The target was a Fido domain-containing protein from bacteria, possibly one domain of a longer chain.

Target sequence: MYTYLSEEYLPPLFGYLAERYAKIEEVPNYKDERTGYEKLLAVLEQARADTYYPELFDKVGYLLIQINKGHFFSNGNKRLALVATTVFLDINGKHLKALSKEEYRSLLGRLFPEYKDWSDFPDFSSTDFATYHLSIIIADSGTFGIVHDDLKMRVKAFFTEATE

Starting minibinder, the first parent sequence: SRTPMEKVGVKLARELYADQPEAGLRFVLSLPNEYKGTNPKNAKVFYELGQELLKEYQKEKNDAFAKQFKKDLEKALEEFKASQ

Predicted structure:
């Protein structure tokens, strides 16, 4: 039985995003964007459905893809998707492996050979590097011609190989 | 059982603090407003976390920020109690 995200997990996530990214640009006040907030709650509830998402990494992929691509909010959808997914893994006793940037680049490049832009930024940890590029790959998957079912399988494969 | 604050807030605050101590402390101060009028355990969690992180911060510096944070943490606790 998995521990699921629910509405009471959201205030720490939103506060974290606001402080974590204060130097870049403001994140939106997520609660004030009521339609997007309600869509987020619906996605959190849908992830519980074992019929459609039988394994932990099926649920992880669903959350990450839907929040990333769903346009729930005016900004910060990629960052919210990553933080929510990281927290969901953590409350189930899982986290990304301590792979190097080269190892993450190799893994992601193997799963997503269509993607070529491996920009690196000052102060990126290896997991920051991996999740940044994964977020862009998901957001731009249509541009690469990756259909939804294929995207789901590759994202699941990433977490299957990269999580401990 | 542990609350979302205990499961998530503590972890996120410590990750922020490790990267930017002041951001981690500011994050802790933001949490009481989201939980006012809720489970009293939330007051204990954010207060104890704030005290732990402030103690760690003061090993490096006991500056105006540290002194102001201590006052702000006590004020946040009083406001939470008043909302019960």
């Amino acid at each position: 039985m998995y521990t699921y995200l629910s509405e009471e997990y959201l205030p720490p996530l939103f506060g974290y995003l606001a402080e974590r990214y204060a130097k870049i640009e403001e994140v939106p006040n997520y609660k004030d964007e009521r339609t997007g907030y309600e869509k987020l709650l619906a996605v959190l509830e849908q992830a519980r459905a074992d019929t459609y998402y039988p394994e932990l990494f099926d649920k992880v992929g669903y959350l990450l893809i839907q929040i990333n691509k769903g346009h729930f909010f005016s900004n910060g959808n990629k960052r919210l998707a990553l933080v929510a997914t990281t927290v969901f893994l953590d409350i189930n006793g899982k986290h990304l492996k301590a792979l190097s940037k080269e190892e993450y680049r190799s893994l992601l490049g193997r799963l997503f050979p269509e993607y070529k832009d491996w920009s690196d930024f000052p102060d990126f940890s290896s997991t920051d590097f991996a999740t940044y590029h994964l977020s862009i790959i998901i957001a731009d998957s249509g541009t690469f011609g990756i259909v939804h079912d294929d995207l789901k399988m590759r994202v699941k494969a990433f977490f299957t190989e990269a999580t401990e | 059982s542990r609350t979302p604050m205990e499961k998530v807030g503590v972890k996120l605050a410590r990750e922020l603090y490790a990267d930017q101590p002041e951001a981690g402390l500011r994050f802790v101060l933001s949490l009481p407003n989201e939980y006012k009028g809720t489970n009293p355990k939330n007051a204990k969690v954010f207060y104890e976390l704030g005290q732990e992180l402030l103690k760690e911060y003061q090993k490096e510096k006991n500056d105006a920020f540290a002194k102001q944070f201590k006052k702000d943490l006590e004020k946040a606790l009083e406001e939470f109690k008043a909302s019960q």

All structures and binding outcomes described here were computed rather than measured, and experiments might show something different.

## Gly24 to Ala

Affinity for the target after the replacement of Gly24 by Ala: predicted to be much reduced. The parent sequence was kept. Gly24 sits in the binder's second helix and made no steady contact with the target, so no lost contact explains the result. With alanine in place, the model no longer settled on a trustworthy arrangement of the two proteins. The added methyl group may have disturbed the binder itself, but the contacts cannot show this.

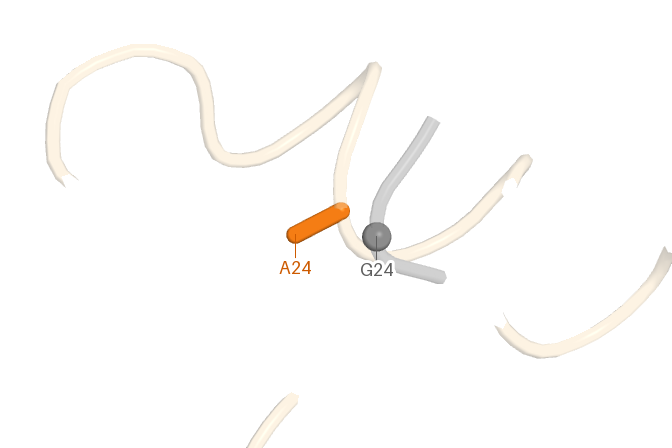
Binder residue 24 with the old glycine in gray, the new alanine in orange and the target in blue; no target residue is close enough to be drawn. The close-ups each come from a single predicted structure, whose polar contacts are dashed; some don't hold up in repeat predictions, and the text doesn't count them.

## Leu12 to Arg with Phe27 to Ser

Honestly, the Leu12 to Arg, Phe27 to Ser mutant looked like a large step backward in the predictions, and neither replacement was carried forward. In the parent sequence, Leu12 on the first helix lay against Pro12 and Tyr16 of the target, while Phe27 on the second helix covered Pro12, Gly15 and Tyr16. The mutant had no reliable predicted pose, so its own contacts are unknown. A likely reason is that a charged and a small polar side chain suited this largely nonpolar surface poorly. The two effects cannot be separated.

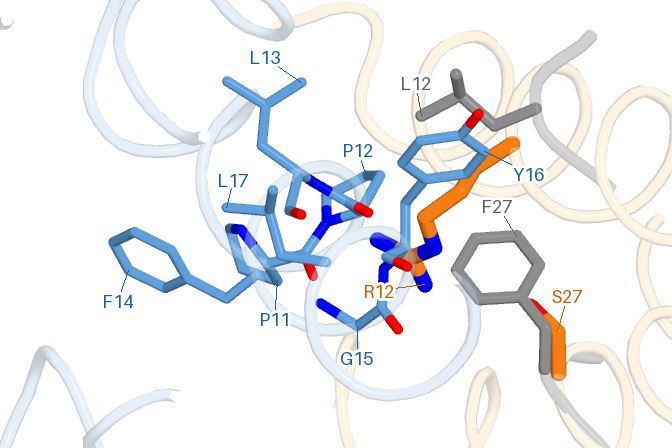
Leu12 to Arg and Phe27 to Ser, laid onto the earlier pose, near target residues Pro12, Gly15 and Tyr16.

## Lys11 to Asn

Following the replacement of Lys11 by Asn, the binder was predicted to bind the target much less tightly than the parent sequence, which was therefore retained. Lys11, on the first helix, had rested against the target's Asp90 and formed a salt bridge with it. Asparagine is shorter and uncharged, so it could not have restored that salt bridge; this probably contributed to the loss. The model did not place the mutant with confidence, and nothing firm can be said about what Asn11 touched.

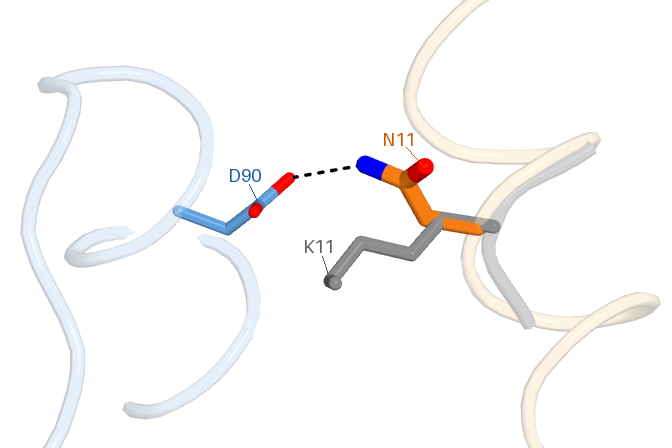
Lys11 to Asn near target residue Asp90.

## Arg26 to Tyr

With Arg26 to Tyr, the binder likely ranked alongside the parent sequence as a binder, according to the predictions. The replacement was not carried forward. Arg26, on the second helix, had formed a salt bridge with the target's Glu19, whereas Tyr26 made only slight contact with the same residue. Tyrosine carries no positive charge with which to replace the salt bridge, yet the predicted cost was negligible. The inference is that this charge pair contributed little to the ranking in this parent sequence.

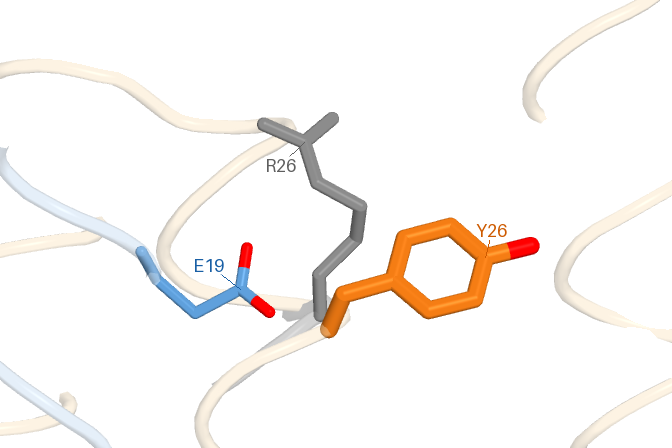
Arg26 to Tyr near target residue Glu19.

## Val8 to Asn with Leu12 to Trp

Summed up in a word, the mutant with Val8 to Asn and Leu12 to Trp was predicted to be worse, and by a wide margin. The parent sequence stood. Both residues belong to the first helix: Val8 had lain against Tyr9 and Val87 of the target, and Leu12 against Pro12 and Tyr16. No dependable pose was obtained for the mutant. Asparagine is polar where valine had met nonpolar groups, and tryptophan is much bulkier than leucine, so a poorer fit is plausible. Which replacement did the harm, or whether both did, remains open.

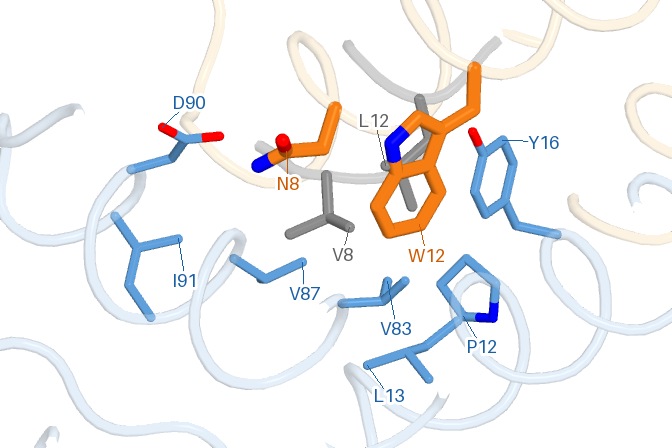
Val8 to Asn and Leu12 to Trp near target residues Pro12, Tyr16 and Val87.

## Leu16 to Val with Leu31 to Ser

Consider Leu16 to Val combined with Leu31 to Ser. Relative to the parent sequence, the predicted affinity of this binder was greatly lowered, and the parent was kept. Leu16, on the first helix, had nestled among Tyr16, Glu19 and Arg20 of the target; Leu31, on the second, had covered Pro12. The new contacts could not be read, because the modelled complex was unreliable. Both replacements shorten the side chain, and a loss of nonpolar contact is the simplest explanation, though the pair does not reveal which position mattered more.

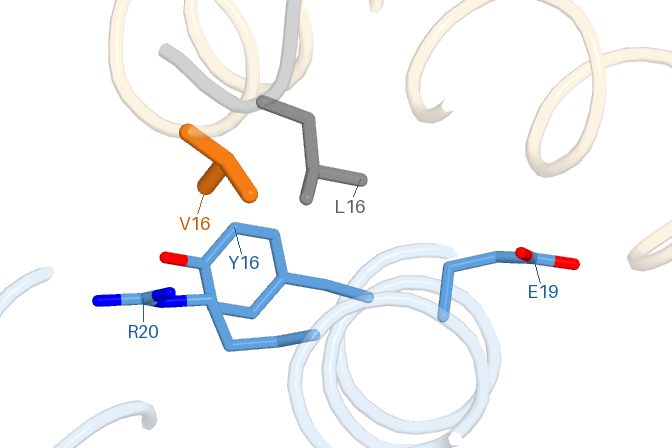
Leu16 to Val, laid onto the earlier pose, near target residues Tyr16, Glu19 and Arg20.

## Tyr35 to His

Affinity for the target after the replacement of Tyr35 by His: predicted to be reduced, plainly though not drastically. The parent sequence remained in use. Tyr35, on the second helix, had placed its side chain against the target's Pro12. The mutant's pose was too uncertain to show whether His35 kept any of that contact. Histidine has a smaller, more polar ring than tyrosine, and so probably offered the proline a less favourable surface.

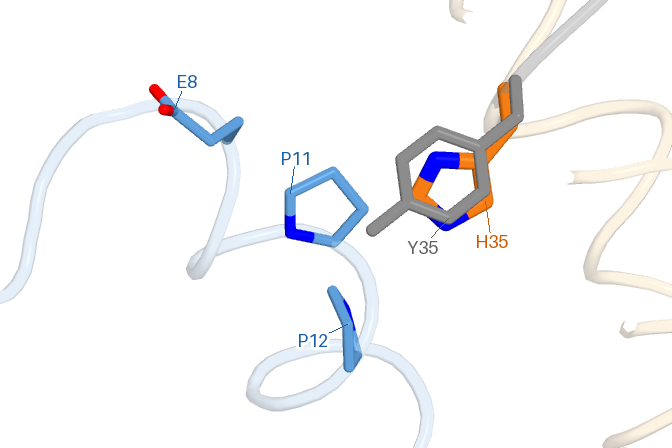
Tyr35 to His, laid onto the earlier pose, near target residues Glu8, Pro11 and Pro12.

## Glu34 to Asp

Honestly, the Glu34 to Asp mutant looked like a large step backward by prediction, and the parent sequence was retained. Glu34, on the second helix, had touched the target's Pro11 and formed a salt bridge with its Lys31. Aspartate keeps the negative charge but is shorter by one carbon. Since the charge was unchanged, the lost length is the likelier cause: Asp34 may not have reached Lys31 while also covering Pro11. The mutant's contacts could not be confirmed, as its pose was not trustworthy.

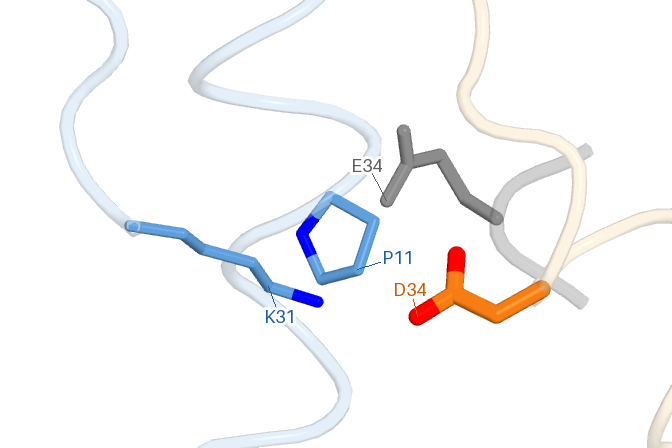
Glu34 to Asp, laid onto the earlier pose, near target residues Pro11 and Lys31.

## Leu16 to Glu with Asn42 to His

Following Leu16 to Glu and Asn42 to His, the binder was predicted to bind the target far more tightly, and this mutant became the new parent sequence. Glu16 still lay against the target's Tyr16 and gained a hydrogen bond to it, while the backbone at position 16 bonded to Arg20. The leucine's packing against Glu19 and Arg20 was lost, but the neighbouring binder residue Tyr17 now touched Tyr16 and Glu19. On the third helix, Asn42 had made no steady contact, whereas His42 formed a hydrogen bond to the target's Glu8. These added polar contacts may explain the gain, but the two replacements were not tested apart.

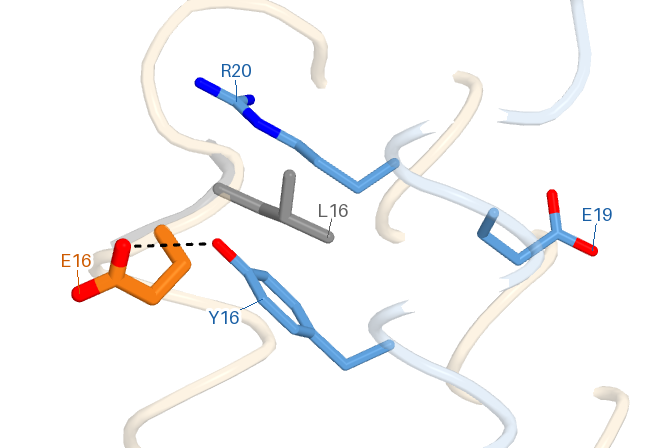
Leu16 to Glu near target residues Tyr16, Glu19 and Arg20.

## Glu16 to Leu with Gly24 to Ala

With Glu16 to Leu and Gly24 to Ala, the binder likely ranked far below the parent sequence as a binder, by prediction, so Glu16 and Gly24 were both kept. The first replacement restored the original leucine and gave up the glutamate's hydrogen bond to the target's Tyr16. The second again altered a residue without steady target contact. No credible pose emerged. Gly24 to Ala had also been strongly unfavourable alone in the starting design, which makes it a reasonable suspect, but this pair does not prove it.

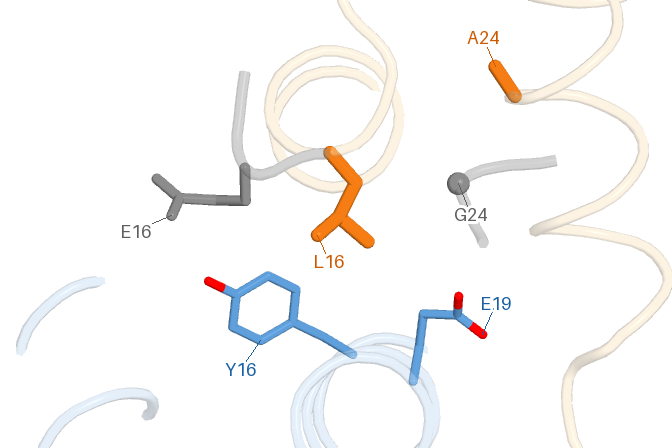
Glu16 to Leu and Gly24 to Ala, with target residues Tyr16 and Glu19 drawn.

## Phe27 to Tyr with Leu31 to Ala

In a word, the mutant with Phe27 to Tyr and Leu31 to Ala was predicted to be much worse than the parent sequence, which was left unchanged. Phe27 had been in contact with Pro12, Gly15, Tyr16 and Glu19 of the target, and Leu31 with Pro11 and Pro12. Tyrosine adds a polar hydroxyl group to the phenylalanine ring, while alanine removes most of leucine's bulk. Either change could have weakened a mainly nonpolar contact area. The complex was not modelled confidently, and the contributions cannot be divided.

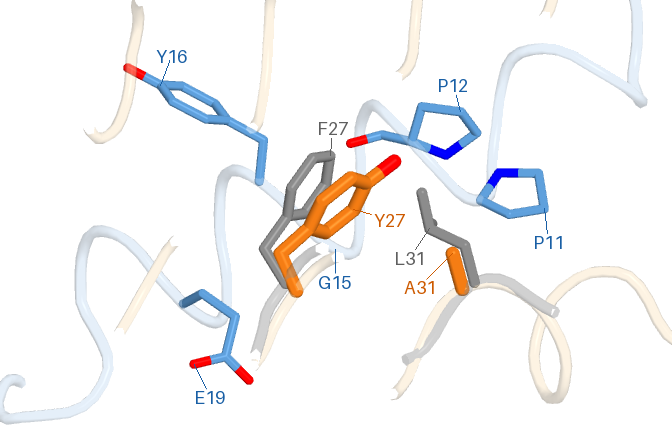
Phe27 to Tyr and Leu31 to Ala, laid onto the earlier pose, near target residues Pro11, Pro12, Gly15, Tyr16 and Glu19.

## Lys11 to Thr with Tyr17 to Trp

Consider Lys11 to Thr together with Tyr17 to Trp. Relative to the parent sequence, the predicted affinity was greatly lowered, and neither replacement was kept. Lys11 had held its salt bridge with the target's Asp90. Tyr17, also on the first helix, had touched Tyr16, Glu19 and Arg20, and its side chain had hydrogen-bonded to the backbone of Tyr16 and Arg20. The mutant's contacts could not be established. Threonine is short and uncharged, so loss of the salt bridge is a probable factor; the share due to Trp17 is unknown.

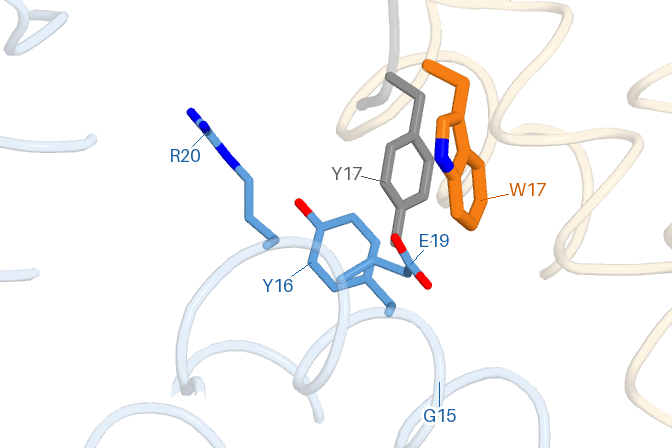
Tyr17 to Trp near target residues Gly15, Tyr16, Glu19 and Arg20.

## Gly50 to Ala

Affinity for the target after the replacement of Gly50 by Ala: predicted to be improved. The mutant became the parent sequence. Residue 50 lies in the third helix and made no steady target contact either before or after the change. Elsewhere, Lys11 now also lay against the target's Val87, and Tyr17 gained a hydrogen bond to Glu19. Alanine generally favours helices more than glycine does, so a steadier binder is one possible reason, although the contacts do not demonstrate it. The unfavourable result for Gly24 to Ala shows that this idea does not transfer to every helical glycine.

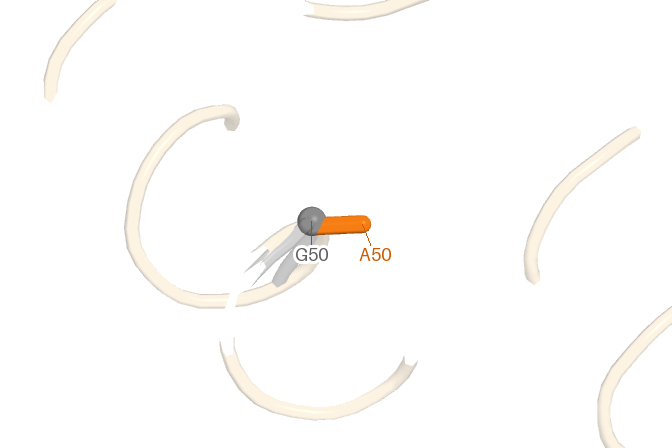
Gly50 to Ala, with the old binder laid onto the new pose; no target residue is close enough to be drawn.

## Lys11 to Gly

Honestly, the Lys11 to Gly mutant looked like a large step backward in the predictions, and Lys11 was retained. In the current parent sequence, this lysine had rested against Thr86, Val87 and Asp90 of the target. Glycine has no side chain with which to replace any of those contacts, which probably accounts for much of the loss. The model offered no secure pose for the mutant.

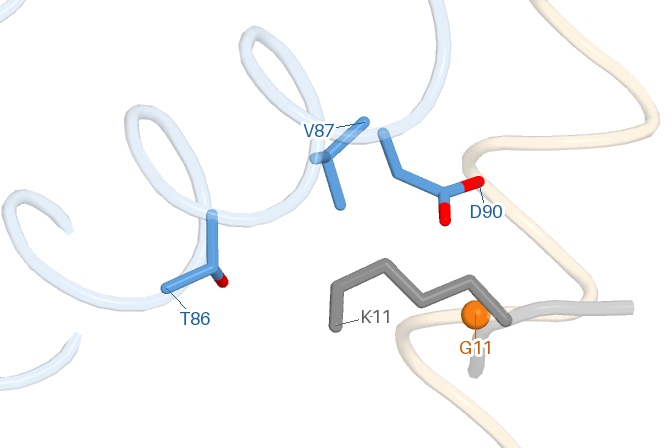
Lys11 to Gly, laid onto the earlier pose, near target residues Thr86, Val87 and Asp90.

## Pro4 to Gly with Phe27 to Leu

Following Pro4 to Gly and Phe27 to Leu, the binder was predicted to bind the target much less tightly than the parent sequence, which was kept. Pro4, near the start of the first helix, had packed against Thr3 and Tyr9 of the target; Gly4 only grazed Tyr9 and Ile91. Leu27 still met Gly15 and Tyr16 but lost Pro12. Lys11 also lost its contact with Val87, and the Tyr17 side chain exchanged its hydrogen bond to Glu19 for one to the backbone of Arg20. Both new side chains are smaller, so reduced nonpolar contact is a fair inference, without a verdict on either alone.

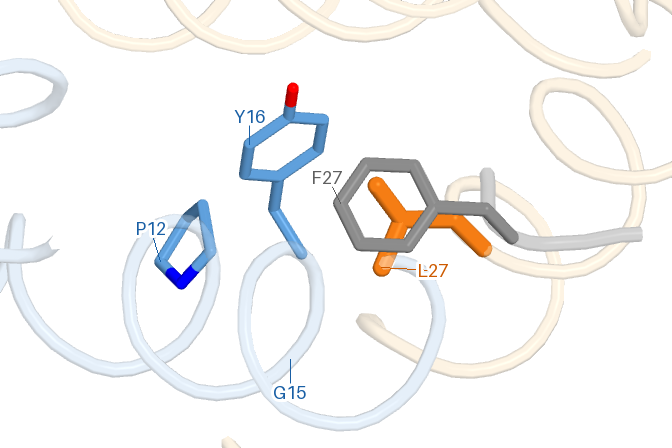
Phe27 to Leu near target residues Pro12, Gly15 and Tyr16.

## Glu16 to Leu with Tyr47 to Phe

With Glu16 to Leu and Tyr47 to Phe, the binder likely ranked above the parent sequence as a binder, by prediction, and both replacements were adopted. Leu16 lost the glutamate's hydrogen bonds but lay against Tyr16, Glu19 and Arg20 of the target. Residue 47, on the third helix, made no steady target contact in either form. Lys11 regained its salt bridge with Asp90, and Arg26 regained its own with Glu19, while Pro4 lost Tyr9, Lys7 lost Ile91 and Val8 lost Pro12. Broader nonpolar contact from Leu16 may have helped, but an effect of Phe47 cannot be excluded.

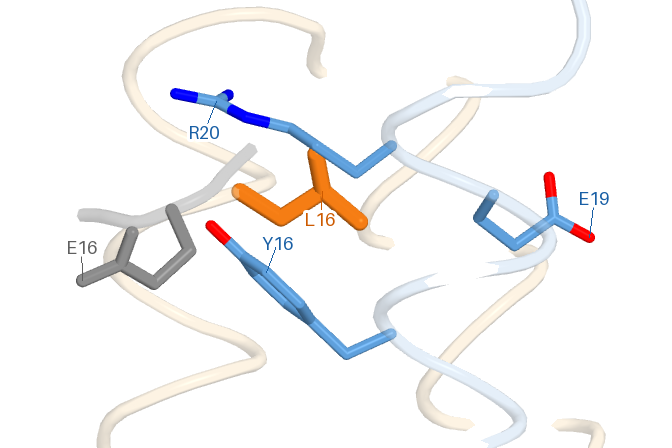
Glu16 to Leu, with the old binder laid onto the new pose, near target residues Tyr16, Glu19 and Arg20.

## The resulting design

This last mutant was the best overall, with a predicted affinity far above that of the starting design. It differed from the start by Asn42 to His, Tyr47 to Phe and Gly50 to Ala, with the original leucine back at position 16.

Final sequence: SRTPMEKVGVKLARELYADQPEAGLRFVLSLPNEYKGTNPKHAKVFFELAQELLKEYQKEKNDAFAKQFKKDLEKALEEFKASQ

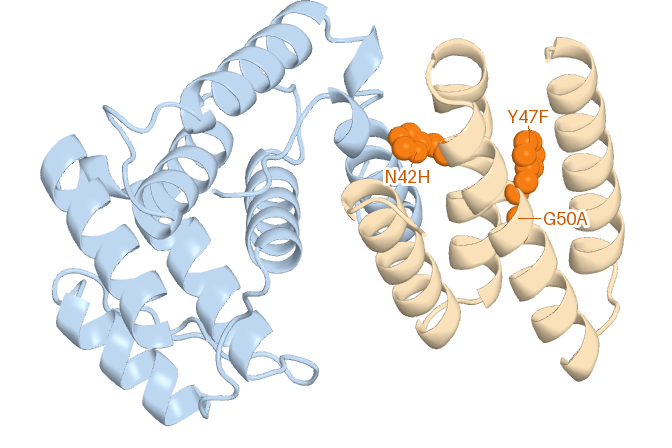
The whole final complex, with the target in pale blue, the binder in pale orange and the side chains that differ from the start as orange spheres.

## What this target wants from a binder

The predictions favor a nonpolar strip on the binder's first two helices, facing Pro11, Pro12 and Tyr16 of the target. Leu12, Phe27 and Leu31 supplied it, and every replacement tried there accompanied a large predicted loss, though always in pairs. An aromatic tyrosine at position 35 is better supported, since histidine alone was worse.

Charge matters at the edges. Lysine at position 11 suits Asp90: asparagine and glycine each failed alone in the predictions, and threonine failed in a pair. Glutamate at position 34 suits Lys31, and aspartate appears too short. Arg26 can pair with Glu19, but the predictions tolerated tyrosine there.

Position 16 is less settled. Glutamate and leucine each appeared in improved designs, always alongside another replacement. Histidine at position 42 offers a hydrogen bond to Glu8, with its separate benefit unproven.

The predictions also advise against placing polar or shortened side chains on the nonpolar strip, and against alanine at position 24. Alanine at position 50 was favored, a reminder that residues away from the target can still matter.